# Fitting a beta-sheet minibinder to an NTF2 family protein

A binder at this site has to cover oily side chains while accommodating the charged and polar groups beside them, which are costly to bury without a partner. The target is a nuclear transport factor 2 family protein, and the binder was a 65-residue miniprotein with five strands.

Target sequence: MMKNKEEEAEAEIKEMVDQETQAWDNQDVDKLMGIFHHDMVWPWPRTPQSHDPLDWIFELGRFNYERWRKEWTELFASHRLVHNNRKIVKINVSKEADGAFAVVDVDTLWQRISDGKDFHWHGRACKIYTKLNDKWKMISHTGLLDYSSRQN

Starting binder: MYDLLFVVVITKDGITVYPDEDADDIDEDDYDIFVSRYGDHLLVFRFKYEDDDTTVYIYLYKRKR

All structures here were computed, and every effect on binding comes from a calculated assessment of the interface rather than an experiment. Each trial mutated the best binder so far, the running best, and was compared with it.

## The sheet face and the acidic loop

Trial 1 combined I10V, H41Y and F45Q and was predicted to weaken binding greatly. Previously, I10 on strand 1 had touched the target's T142. On strand 4, H41 had hydrogen-bonded to the target's T130 and D98 backbone, and F45 had rested against its V41, P43 and F58. A polar glutamine seems ill suited to that oily patch, but the variant could not be placed reliably, and no single mutation could be blamed.

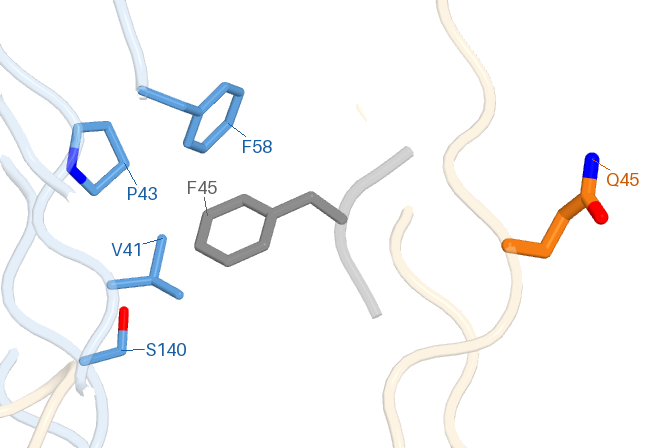
F45Q near target V41, P43 and F58, laid onto the earlier pose, with the old side chain gray, the new one orange and target residues blue. Here and below, any dashes link polar atoms that lie close in one sampled model; the text goes by what most predictions agree on, which may be fewer bonds.

Trial 2, V17K with K62R, brought a large predicted gain and became the running best. On strand 5, arginine kept the lysine's salt bridges to the target's E96 and D98, and its broad charged tip may suit that acidic pair better. On strand 2, K17 lost the valine's contact with target F101, which the binder's V8 picked up. These changes did not clearly account for the size of the gain.

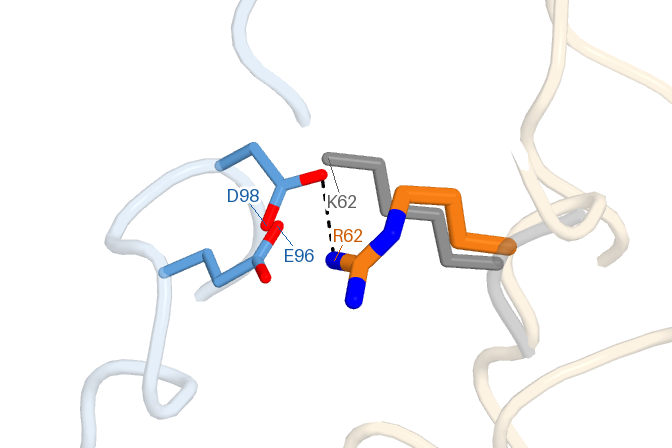
K62R beside target E96 and D98.

With I10V, Y18H and F45H, trial 3 scored far below the running best. I10 had been touching target L145 and F45 target F58, while Y18, in a loop, had no regular partner. No dependable pose emerged. A shorter side chain at 10 and a more polar ring at 45 could each have reduced nonpolar burial.

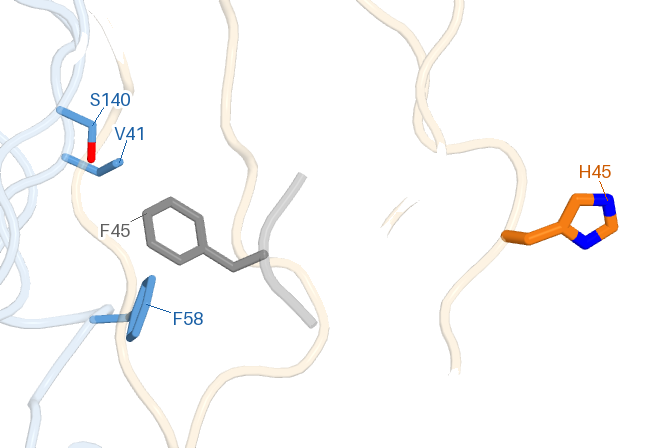
F45H laid onto the earlier pose, near target V41, F58 and S140.

Trial 4 paired L43V with L60R and was expected to reduce affinity sharply. L43 on strand 4 had lain against the target's I128 and I139, and L60 on strand 5 against its G99. The variant's position was uncertain, but valine may have fallen short of the isoleucines, or arginine may have crowded the glycine.

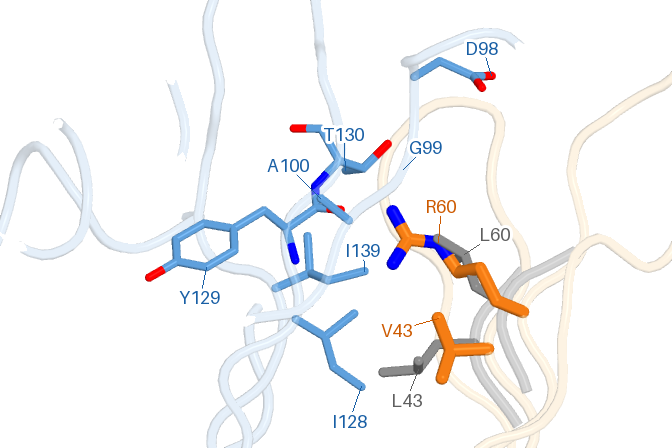
L43V and L60R laid onto the earlier pose, near target G99, I128 and I139.

## Strand 1 and its neighbors

L5H and V8R, in trial 5, produced a large predicted loss. L5 had met the target's S94, and V8 its F101 and C126. The mutant found no convincing placement. Burying a charge against those last two nonpolar residues would be a plausible cause, though V8R was not tested alone.

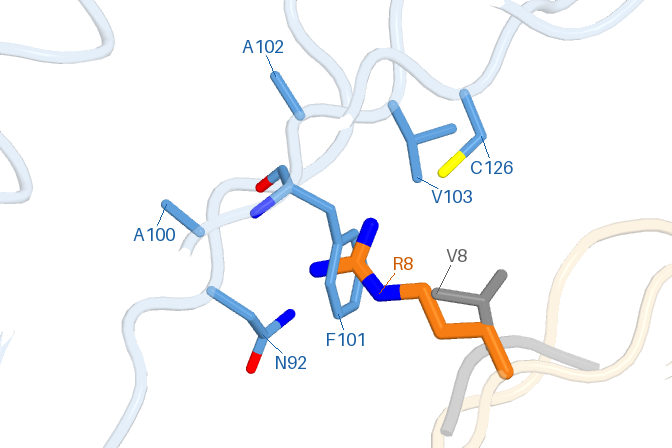
V8R laid onto the earlier pose, near target F101 and C126.

Trial 6 made only V8I, which was predicted to strengthen binding and was carried forward. Isoleucine retained the contacts with target F101 and C126 and also reached I128. Its extra carbon probably filled space that valine had left empty.

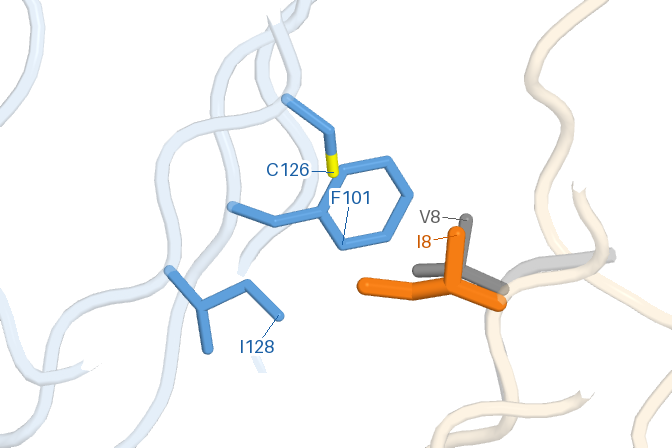
V8I with target F101, C126 and I128.

Trial 7, L5K with R62K, scored below the running best. K5 stayed against the target's S94 and formed salt bridges with its E96 and D98. However, K62 no longer reached E96, and the binder's H41 lost a hydrogen bond to D98. The lysines may have competed for the same acids, so new salt bridges need not mean a net benefit.

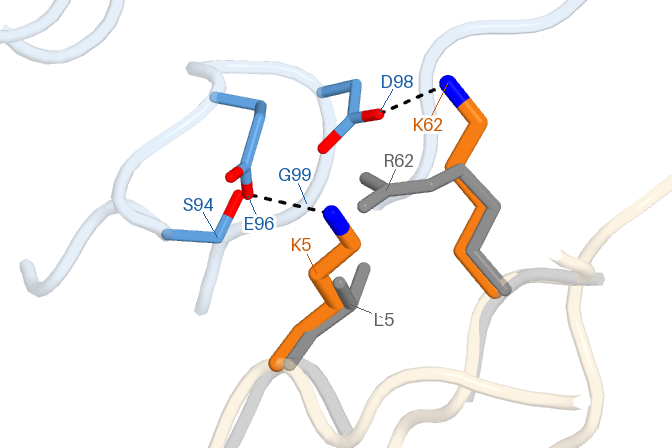
L5K and R62K near target S94, E96 and D98.

## Around the target's L54 and F58

In trial 8, T54V was expected to reduce affinity greatly. The threonine, on strand 5, had hydrogen-bonded to target D52 and touched target L54, whereas valine held no lasting contact. The binder shifted, its F45 and F47 left the target's F58, and its S36 lost a hydrogen bond to the target's R62. The hydroxyl may have helped position this particular design.

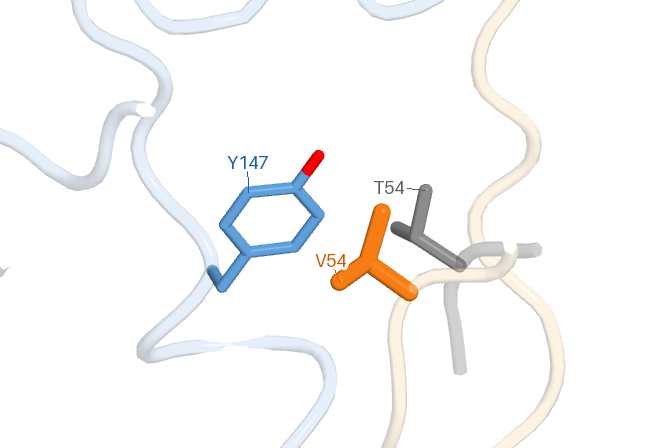
T54V with the old binder laid onto the new pose, and target Y147 drawn.

A large predicted loss followed I10M and F45N in trial 9. I10 had only grazed the target's W56 and T142, while F45 had sat against its P43 and F58. No trustworthy pose was found. Every polar replacement of F45 had now fared badly, suggesting a need for its nonpolar ring, although each came with a mutation at position 10.

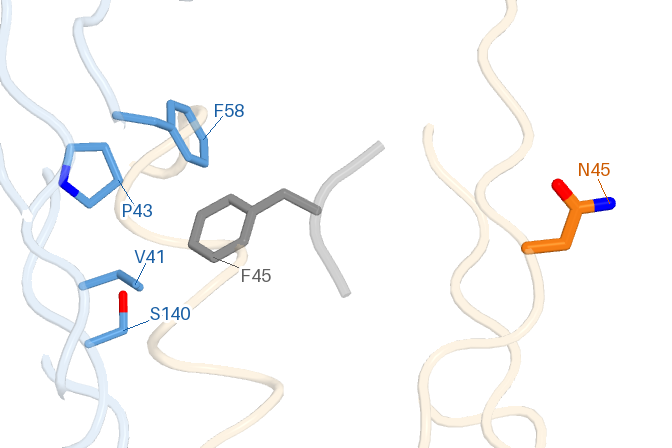
F45N laid onto the earlier pose, near target V41, P43 and F58.

## Strands 3 and 4 and the rim

Trial 10 introduced Y38F, H41R and D53T, which together were expected to enhance affinity and became the running best. On strand 3, F38 gave up the tyrosine's hydrogen bonds to the target's D39 and I139 backbones but stayed against its H37, D39, M40 and I139. R41 replaced histidine's hydrogen bonding to target D98 with a salt bridge, and bonded to its T130 and K131 backbone. Residue 53 had no consistent partner before or after. Arginine's charge and reach offer a likely explanation, but the three mutations were never separated.

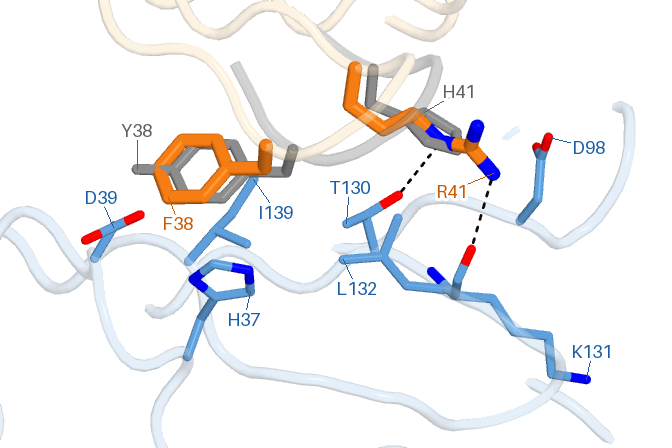
Y38F and H41R among target H37, D39, D98, T130, K131 and I139.

Trial 11 brought together V7Q, V35T and T54V and was predicted to weaken binding. Positions 7 and 35 made no stable target contact in either form, and residue 54 moved from the target's L54 to its P53. The binder's L43 traded target I139 for V41, and its F6 left target S94. Replacing strand-favoring valines may have disturbed the sheet indirectly.

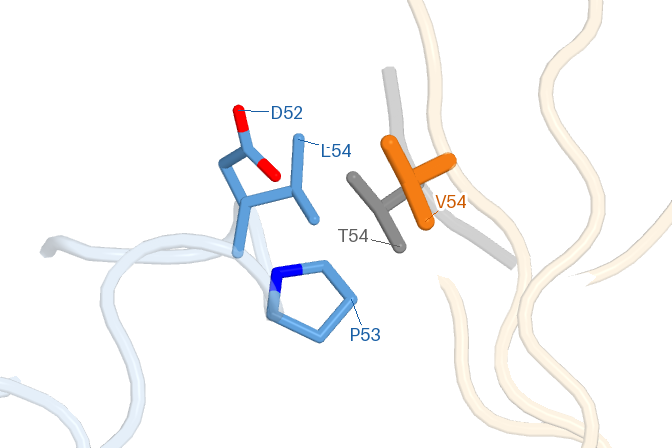
T54V near target D52, P53 and L54.

D40V, alone in trial 12, scored far below the running best and left no reliable pose. This loop aspartate had merely brushed the target's L132, so its contacts did not explain the result. Aspartate often stabilizes tight turns, whose geometry a branched valine may tolerate poorly.

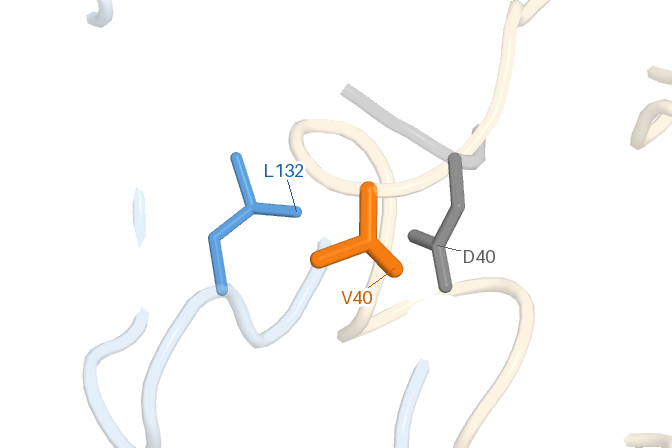
D40V laid onto the earlier pose, beside target L132.

## Strands 1 and 2

For trial 13, I8F with T16I, the outcome was a predicted loss. F8 met the same target residues as isoleucine had, F101, C126 and I128, while residue 16 kept a faint contact with target K90 and lost one with F101. The binder's I58 also came away from target I128. The ring may have been too bulky, although T16I could have contributed.

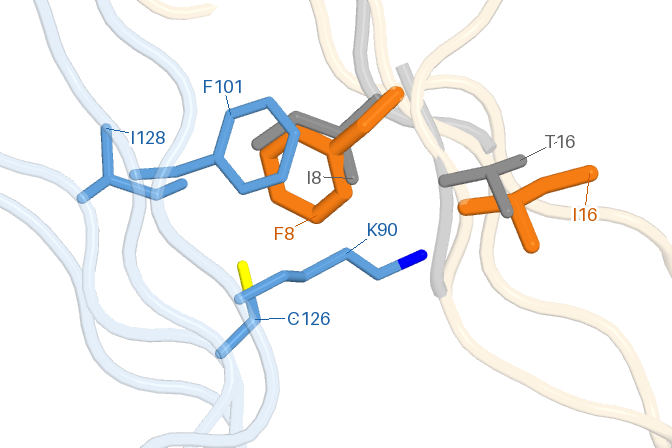
I8F and T16I with target K90, F101, C126 and I128.

G14T in trial 14 left predicted affinity essentially unchanged, and was not kept. This strand 2 position exchanged a glancing contact with target Y147 for one with L145, apparently burying too little to matter.

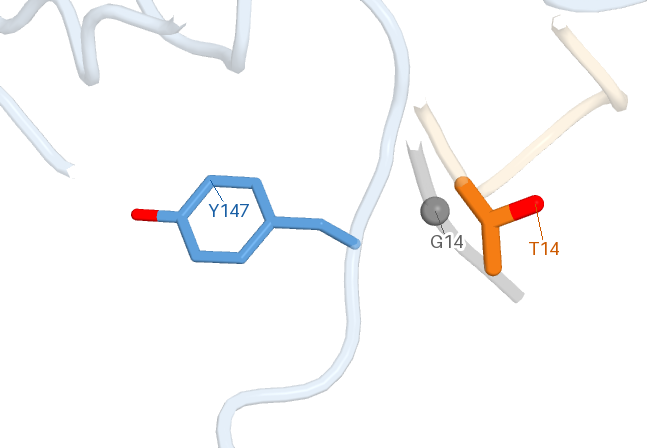
G14T near target Y147.

## Binder positions 54 and 34

Trial 15 repeated T54V alone and scored about level with the running best, which was retained. Valine kept the contact with target L54 and added P53. Unlike in trial 8, the threonine had no hydrogen bond to target D52 to lose, which may explain the different response. The result also pointed to V7Q, V35T or the combination as the source of trial 11's loss.

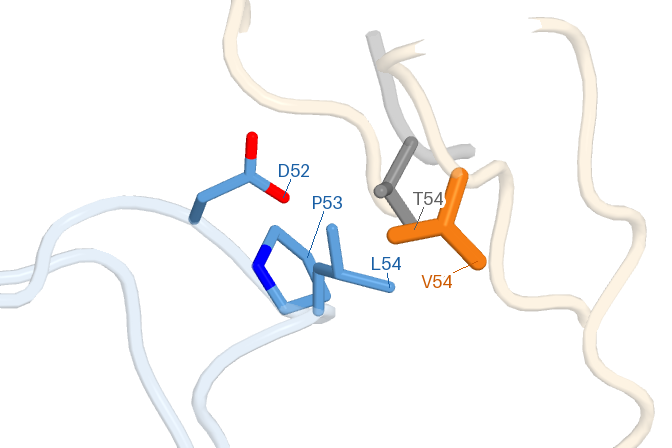
T54V beside target D52, P53 and L54.

Trial 16 combined F34V with T54V, made little difference to predicted binding and was not adopted. V54 again touched the target's P53 and L54. On strand 3, V34 kept target F58 but lost the ring's contacts with target V41 and R62, which therefore seemed dispensable.

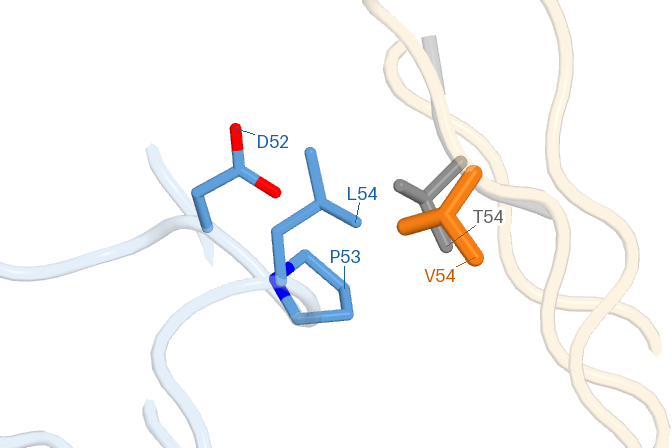
T54V with target D52, P53 and L54.

## What this target wants from a binder

The best design overall came from trial 10 and carried V8I, V17K, Y38F, H41R, D53T and K62R. It scored far above the start, and its interface was predicted with confidence.

Its sequence: MYDLLFVIVITKDGITKYPDEDADDIDEDDYDIFVSRFGDRLLVFRFKYEDDTTTVYIYLYRRKR

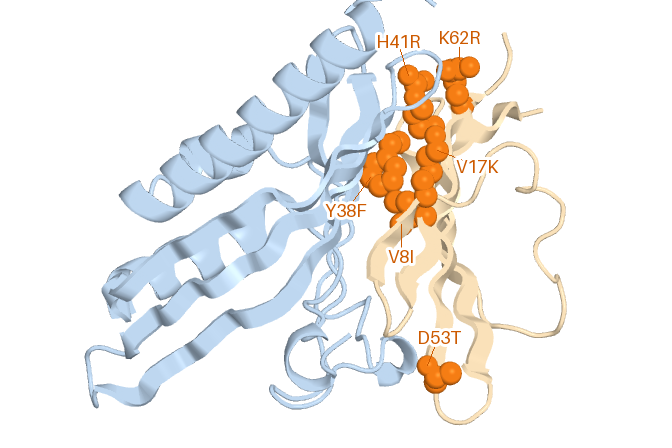
The whole final complex, with the target pale blue, the binder pale orange and side chains that differ from the start as orange spheres.

The predictions favor a nonpolar sheet face. The binder's F6, I8, L43 and I58 covered the target's F101, C126, I128 and I139, with a medium-sized branched side chain preferred at position 8. Binder F45 and F47 lay against target F58, and F38 sat beside target M40 and I139 without needing a hydroxyl. Binder I15, never mutated, reached target V103, L145 and Y147. At the rim, the predictions favor arginines at 41 and 62 facing the target's D98, though both arrived alongside other mutations.

They argue against replacing the loop's D40 with valine and, less directly, against charge or extra bulk at 8, polar side chains at 45, and the L43V and L60R pair. Positions 14 and 34 appeared tolerant, while valine at 54 was accommodated only in the later design, where threonine no longer bonded to the target's D52.